Shaping a Minibinder for a TNase-like Protein

We start with a 68-residue minibinder lying against a TNase-like domain-containing protein from Hyphomicrobiales.

The target sequence, possibly one domain of the protein: MRVLLGAVIFILAAFPPQAQAQEVTGRASVIDGDTIEIRGQRIRFDGIDAPEARQRCEDASGKPYWCGKVSAEALDVYLARSRPTTCQIKGKSWDRLVGTCRRADGADVHKWMVQQGHAIDWPKYSRGRYAADQRQAQASNRGLWAGRFEWPCVVRGAKCE

The starting binder: MRLRYDPRRPAREFLRAAREMRAQATDPALREAIERFERMIERGRPPNQAYLVARAGLSPEQQELFDG

In silico complex, binder last:
Amino acid sequence: MRVLLGAVIFILAAFPPQAQAQEVTGRASVIDGDTIEIRGQRIRFDGIDAPEARQRCEDASGKPYWCGKVSAEALDVYLARSRPTTCQIKGKSWDRLVGTCRRADGADVHKWMVQQGHAIDWPKYSRGRYAADQRQAQASNRGLWAGRFEWPCVVRGAKCE
Amino acid sequence: MRLRYDPRRPAREFLRAAREMRAQATDPALREAIERFERMIERGRPPNQAYLVARAGLSPEQQELFDG
Repeated sequence: MRVLLGAVIFILAAFPPQAQAQEVTGRASVIDGDTIEIRGQRIRFDGIDAPEARQRCEDASGKPYWCGKVSAEALDVYLARSRPTTCQIKGKSWDRLVGTCRRADGADVHKWMVQQGHAIDWPKYSRGRYAADQRQAQASNRGLWAGRFEWPCVVRGAKCE
Repeated sequence: MRLRYDPRRPAREFLRAAREMRAQATDPALREAIERFERMIERGRPPNQAYLVARAGLSPEQQELFDG
């Protein structure tokens, strides 16, 4: 006659609710060369800086053109060729989310914009993440790098960092 | 002779090349890109801008066919 009272050890594992990685997916509308809108939510591309909407640049022949408009148009066509767009959200700045965006085929939108010379690397925020892509665009005289342009921060009257 | 930008080529030569290529293209995405380029040239967009915009997002193989 032996009754073994098994002690039930309950393990108190309090798992706090894990903050979900914020992700926004949908059909993107292009606001300008570094800002899109998905389902009413504006998303600023992290780590890159596109020409301002009314910025003028010079092409390879020295002729002026609306380089901010060209960057935005190229982005619009690029996104249309692999929908939807998905953005991983890093934070919020004023009325906009800030994030890193990809096309449905997995292509990095920020990398493409810099590689084609439609935006420049912004080292303060990218920590140099797009510096090699920018060097490739420069070496190939792509987009902005085919002629002369002012840095977007200068056009805004902002500190260039 | 393709659609790769060359500052020495007049817009009419790009337009002629685009029309010839569109007639031959069977890939829907490539055909749409050529049609977009053609429309932009017809509307007076400089060839360098039309080139940058129209080829955006094409695959490497499609870009090779577009560029020549």

The binder presents its second and third helices and nearby loops. Its Ala56 nestles among target Ala74, Val77, Tyr78 and Trp112, while its Gln49, Leu52 and Val53 cover neighbouring surface. Salt bridges join binder Glu32 to target Arg81 and binder Arg45 to target Glu73.

Every structure and binding verdict here comes from computation rather than experiment. Each step changes the best design so far, which we call the parent sequence.

Is there any binding benefit from changing Leu58 to Tyr? None; it is a large predicted liability. Leu58 sits in a binder loop against target Arg81, and with tyrosine there the binder cannot be placed reliably. The larger, stiffer ring may not fit where leucine does. We keep leucine.

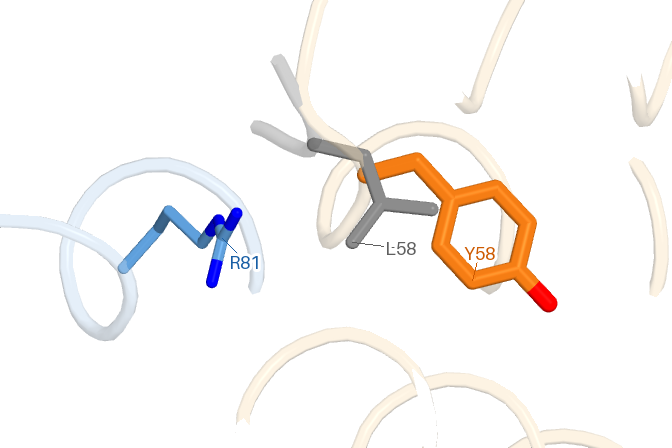
Leu58 to Tyr beside target Arg81, with the old side chain gray, the new one orange and the target's residues blue. Only one of the repeated predictions is pictured each time, with dashes for its possible hydrogen bonds; the text follows the consensus of the predictions, so the two can differ.

How does Arg45 to Met alter the interaction with the target? The predicted interaction is diminished, so the parent sequence stays. Neutral methionine cannot make this loop residue's salt bridge to target Glu73. The variant has no dependable bound structure, however, so we cannot tell whether losing the bridge or introducing methionine does the harm.

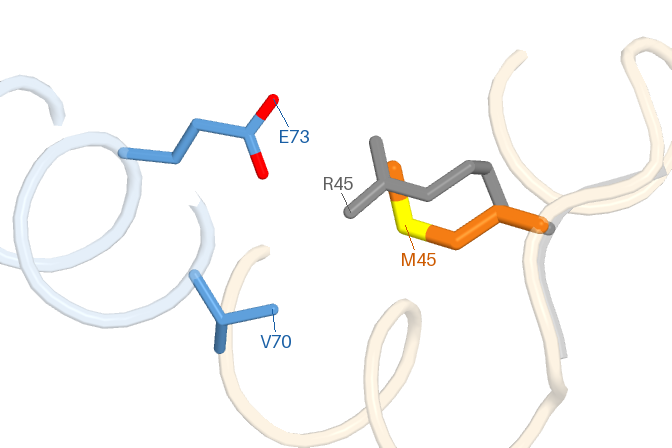
Arg45 to Met, overlaid on the parent pose, near target Val70 and Glu73.

Do Arg36 to Met and Val53 to Trp disrupt association? Yes, modelled association is severely disrupted, and both are dropped. In the parent sequence, Arg36 on helix 2 leans on target Val77, and Val53 on helix 3 meets target Glu73. The variant's position is uncertain. Tryptophan could crowd the target helix, though either change may be responsible.

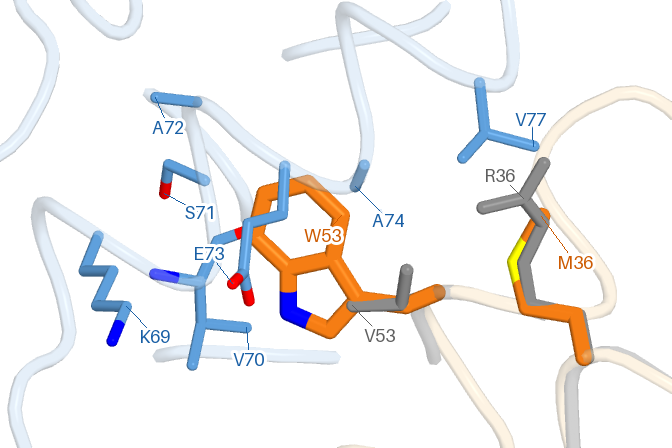
Val53 to Trp and Arg36 to Met, overlaid on the parent pose, near target Val70, Glu73 and Val77.

Is the variant with Glu32 to Tyr and Gln49 to Val a poorer binder than the parent sequence? Yes, it is predicted to be far poorer, with no convincing fit. Tyrosine removes the charge that pairs with target Arg81, and valine shortens a side chain reaching target Tyr65 and Val70. Either loss could matter, and we adopt neither change.

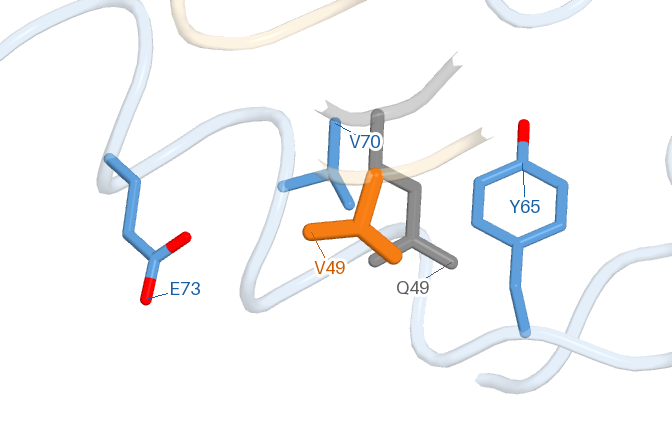
Gln49 to Val beside target Tyr65, Val70 and Glu73.

True or false: Ala33 to Tyr with Ala54 to Gln would boost affinity? False; predicted affinity falls steeply. Binder Ala33 only grazes target Arg81, while Ala54 hydrogen bonds to it through the backbone. No clear complex emerges with the replacements, perhaps because one or both helical positions lack room. The alanines remain.

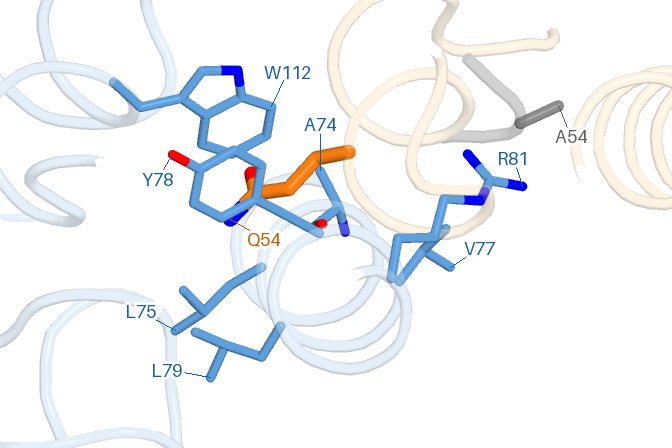
Ala54 to Gln, overlaid on the parent pose, near target Val77, Tyr78 and Arg81.

Do Asn48 to Arg and Ala54 to Met improve recognition of the target? No, computed recognition worsens greatly, and the pair is discarded. On helix 3, a long cation replaces the asparagine that brushes target Asp59, and the alanine by target Arg81 grows again. Crowding at 54 would fit both this step and the previous one, but without a trustworthy structure or a single change, that remains a guess.

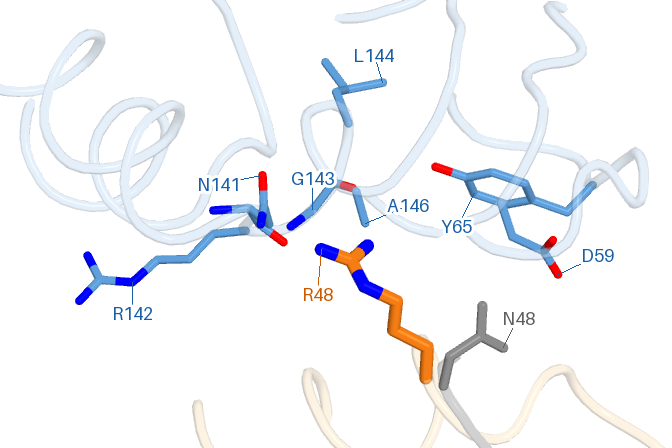
Asn48 to Arg, overlaid on the parent pose, near target Asp59, Arg142 and Gly143.

Does binding gain anything from Arg36 to Asn with Arg45 to Met? Nothing; the expected cost is heavy, and both arginines stay. They supply packing against target Val77 and the bridge to target Glu73, and the variant finds no settled position. Since Arg45 to Met alone is less damaging, the short asparagine probably adds to the harm.

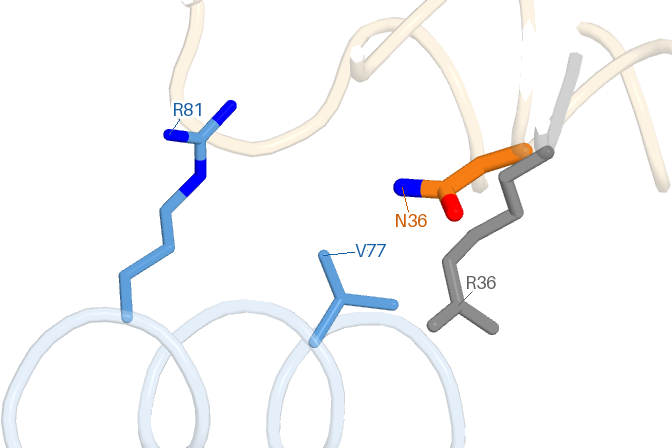
Arg36 to Asn beside target Val77 and Arg81.

What do Pro7 to Ser and Ala56 to Ser do to the interaction? They enhance it in the prediction, giving us a new parent sequence. Binder Ser56 keeps alanine's contacts with target Ala74, Val77, Tyr78 and Trp112, plus the backbone hydrogen bond to target Arg81, so serine seems small enough for this pocket. In another binder loop, Pro7 skims target Ser61, whereas Ser7 has no consistent partner. Binder Leu52 also loses touch with target His118. These contacts do not explain the gain, and neither change can claim it alone.

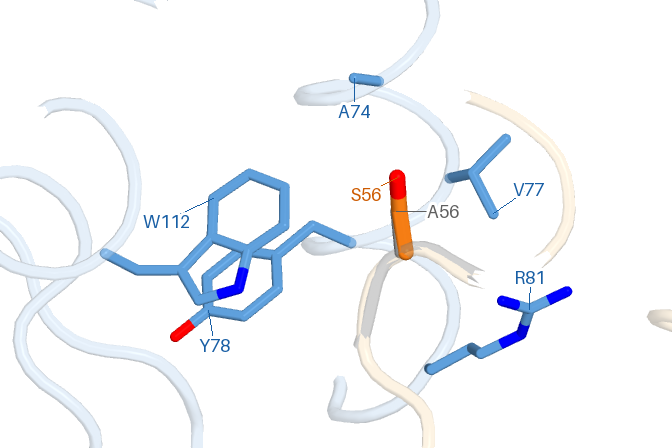
Ala56 to Ser among target Ala74, Val77, Tyr78, Arg81 and Trp112.

Is association disrupted by Arg36 to Glu together with Arg55 to Lys? Yes, the predicted disruption is large, and neither is kept. Binder Arg36 lies near the like charge of target Arg81, so you might expect an acid to help, yet no credible arrangement results. Arginine's packing against target Val77 may matter more, or the fault may lie at 55, which only lightly meets target Arg81.

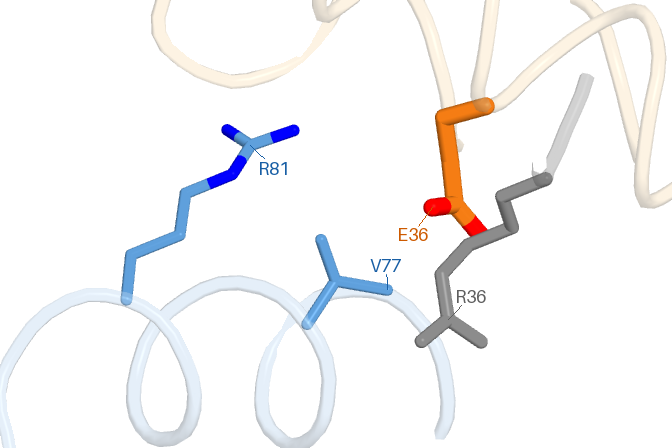
Arg36 to Glu beside target Val77 and Arg81.

Do Arg36 to Met and Arg45 to Lys make a poorer binder? Yes, poorer as modelled, so we retain the parent sequence. The binder shifts, with its hydrophobic Met36 reaching target Ala74 and Trp112 as well as Val77. Lys45 makes no lasting contact, whereas Arg45 bridges to target Glu73 while lying near positively charged target Lys69. Extra packing at one residue need not improve a whole interface.

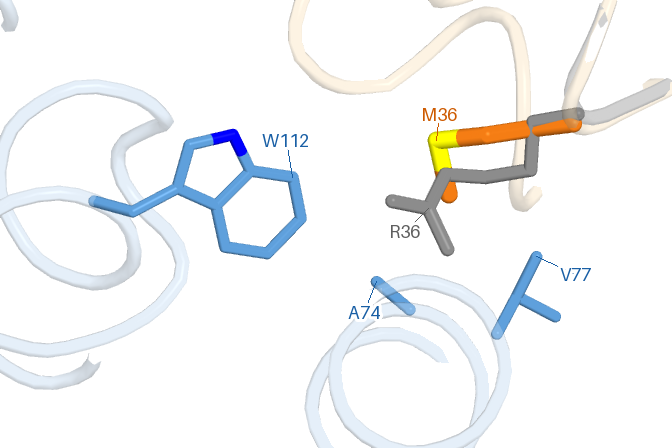
Arg36 to Met near target Ala74, Val77 and Trp112, with the parent binder overlaid on the new pose.

Is it true that Tyr5 to Phe with Gln49 to Pro would raise affinity? No; computed affinity drops sharply, and both are rejected. Binder Tyr5, in a loop, has no regular target contact in this parent sequence, while Gln49 rests on target Val70. The variant's placement is unresolved. Proline lacks a backbone amide hydrogen and may distort helix 3, although its effect is not isolated.

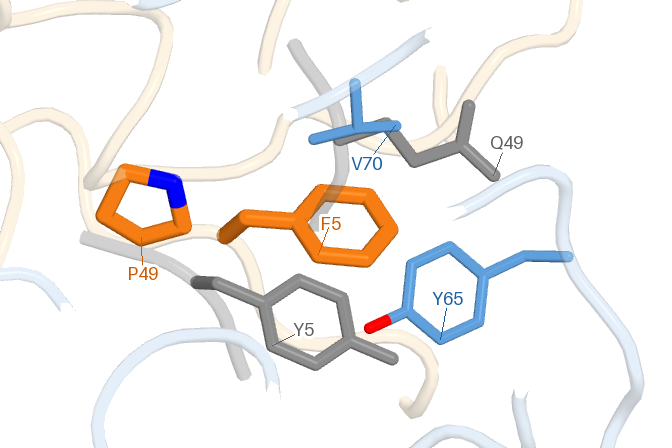
Tyr5 to Phe and Gln49 to Pro, overlaid on the parent pose, with target Tyr65 and Val70.

Do Arg55 to Asp and Leu58 to Trp confer better recognition? No, predicted recognition is much worse, and the parent sequence stands. Both original residues border target Arg81, Arg55 only marginally. Despite offering it an opposite charge, the variant has no well-defined binding position. A second aromatic at 58 again suggests a poor fit, though the aspartate may contribute.

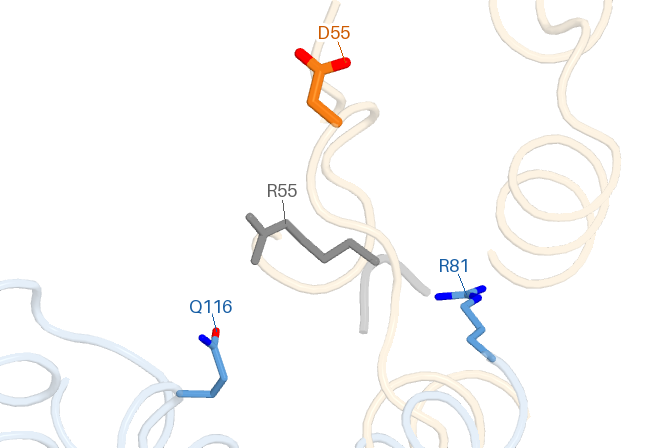
Arg55 to Asp, overlaid on the parent pose, near target Arg81 and Gln116.

Is there any benefit from Asn48 to Tyr? Yes, a predicted benefit, and it enters the parent sequence. Where asparagine scarcely reaches target Asp59, tyrosine lies against it and hydrogen bonds to the backbone of target Gly143. This single change earns the credit, plausibly because its ring provides packing surface while holding a hydroxyl out from helix 3 toward the target loop.

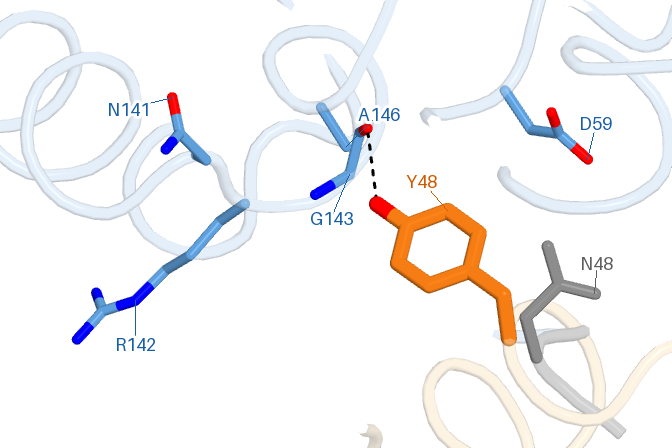
Asn48 to Tyr among target Asp59, Asn141, Arg142, Gly143 and Ala146.

How do Tyr48 to Gln and Ser56 to Val affect the interaction? The modelled interaction is greatly diminished, with no reliable complex, and we keep neither. Glutamine gives up the ring that reaches target Asp59 and Gly143. Valine puts a branched side chain into the pocket beside target Val77 and Trp112. Lost contact and crowding could both contribute.

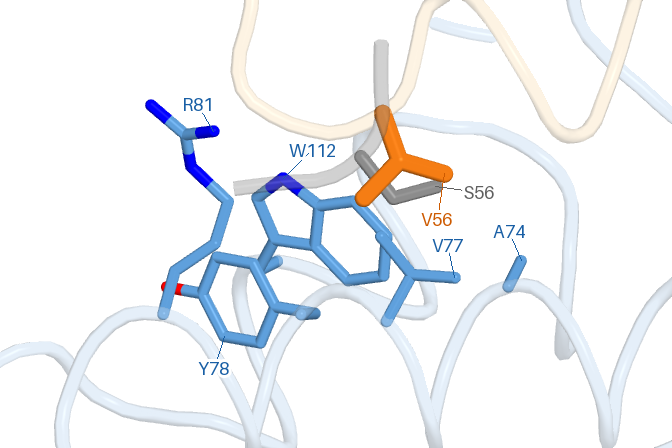
Ser56 to Val among target Ala74, Val77, Tyr78, Arg81 and Trp112.

Does Ser56 to Glu disrupt association? Yes, drastically in the prediction, so serine stays. Serine fits against target Ala74, Val77, Tyr78 and Trp112, while glutamate leaves the binder's location in doubt. This largely hydrophobic pocket probably cannot accommodate a long, charged side chain, even with target Arg81 nearby.

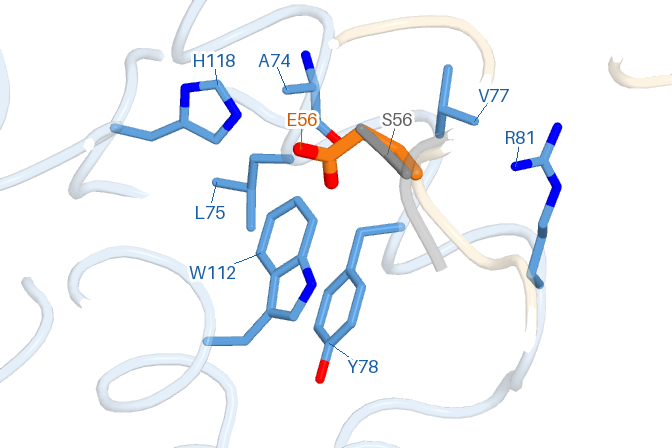
Ser56 to Glu, overlaid on the parent pose, among target Ala74, Val77, Tyr78 and Trp112.

Is a binder carrying Arg45 to His and Gln49 to Trp poorer than the parent sequence? Yes, it is expected to be much poorer, and is set aside. Short, mostly neutral histidine replaces the partner of target Glu73, and a bulky indole replaces the glutamine against target Tyr65 and Val70. Bulk at 49 is a possible cause, but no firm structure supports it.

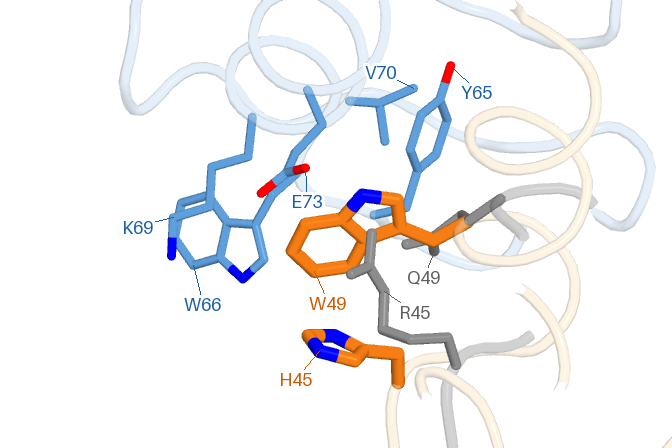
Gln49 to Trp and Arg45 to His near target Tyr65, Trp66, Lys69, Val70 and Glu73.

True or false: Gln49 to Met would boost affinity? False; predicted affinity goes far down. Glutamine contacts target Tyr65 and Val70, whereas methionine leaves Tyr65 and lies along target Lys69, Val70 and Glu73. Binder Arg45 escapes the like charge of target Lys69, but target Arg81 loses both its hydrogen bond with the backbone at binder Ala54 and its packing with binder Leu58. Since the side chains are similar in size, glutamine's polar amide seems to matter. We keep it.

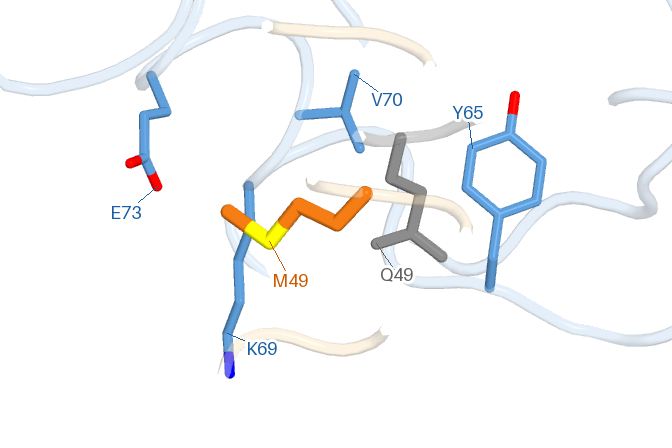
Gln49 to Met beside target Tyr65, Lys69, Val70 and Glu73.

Does recognition improve with Gln49 to Leu and Leu52 to His? No, modelled recognition worsens, and neither carries forward. The binder sits differently, with Leu49 against target Lys69, Val70 and Glu73, as methionine was. Position 52 keeps target Val70 but trades target Gly143 for Tyr65. A hydrophobic residue at 49 may draw helix 3 out of place, though histidine could also cause the shift.

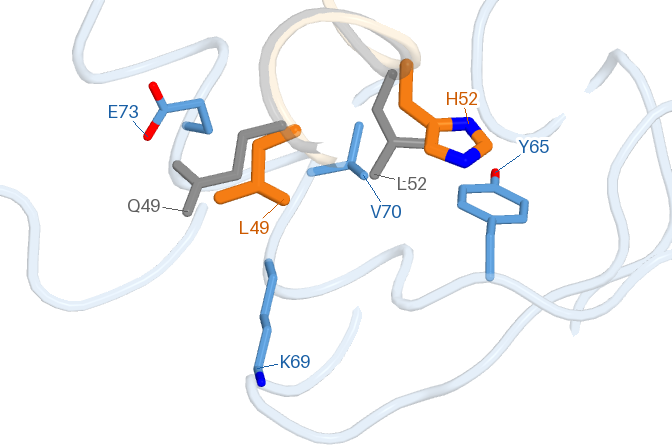
Gln49 to Leu and Leu52 to His near target Tyr65, Lys69, Val70 and Glu73, with the parent binder overlaid on the new pose.

Does binding gain anything from Arg8 to Ser with Arg45 to Ser? Yes, a large predicted benefit, and both are kept. Loop position 8 has no persistent target contact before or after. Ser45 gives up both the bridge to target Glu73 and the like-charge encounter with target Lys69. Elsewhere, binder Tyr5 now touches and hydrogen bonds to target Asp59, and binder Ser7 gains a backbone hydrogen bond to target Lys63. Target Arg81 loses its contacts with binder Ala54 and Leu58, but also its unfavorable closeness to binder Arg36. Smaller, neutral loop residues may let the binder settle better, though we cannot divide the credit between them.

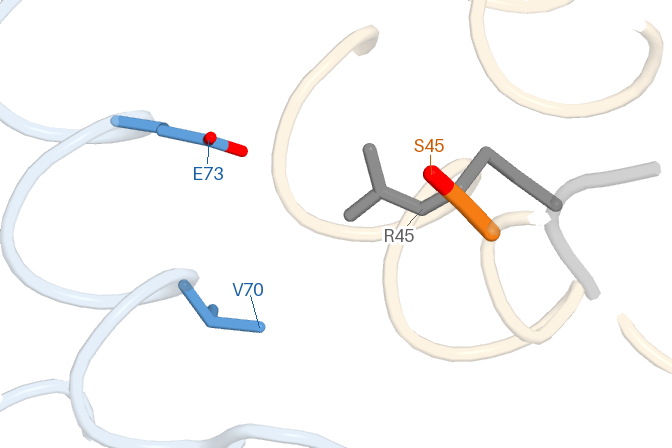
Arg45 to Ser near target Val70 and Glu73.

This is the best design overall, predicted to bind far better than the start and with a confidently modelled interface. It carries Pro7 to Ser, Arg8 to Ser, Arg45 to Ser, Asn48 to Tyr and Ala56 to Ser.

Its sequence: MRLRYDSSRPAREFLRAAREMRAQATDPALREAIERFERMIERGSPPYQAYLVARSGLSPEQQELFDG

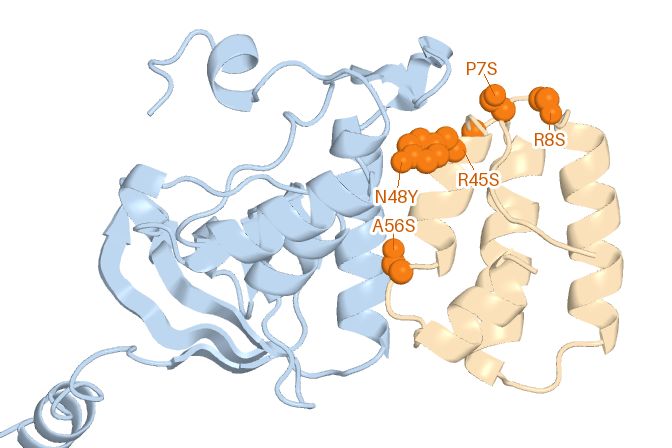
The whole final complex, with the target pale blue, the binder pale orange and side chains that differ from the start as orange spheres.

So what does this target want from a binder? The predictions favor an interface centred on helix 3. Binder Tyr48 offers a ring to target Asp59 and Tyr65 and a hydrogen bond to the backbone of target Gly143. Polar Gln49 rests on target Val70 and hydrogen bonds to the backbone of target Trp66. Aliphatic Leu52 covers target Val70, His118 and Gly143, and Val53 meets target Val70 and Glu73. Just beyond the helix, position 56 calls for a small residue such as serine against target Ala74, Val77 and Trp112.

Around that centre, the favored design keeps acidic Glu32 paired with target Arg81, long Arg36 against target Val77 and Pro46 against target Tyr65. Its Tyr5 hydrogen bonds to target Asp59, and its Ser7 to target Ser61 and Lys63. Serines at binder positions 8 and 45 are favored together, so the salt bridge to target Glu73 appears dispensable.

The predictions argue most directly against glutamate at binder position 56, methionine at 45 or 49, and tyrosine at 58. They also discourage other nonpolar residues at 49, larger ones at 53 or 54, and replacing Glu32 or Arg36, though those cautions rest on paired changes.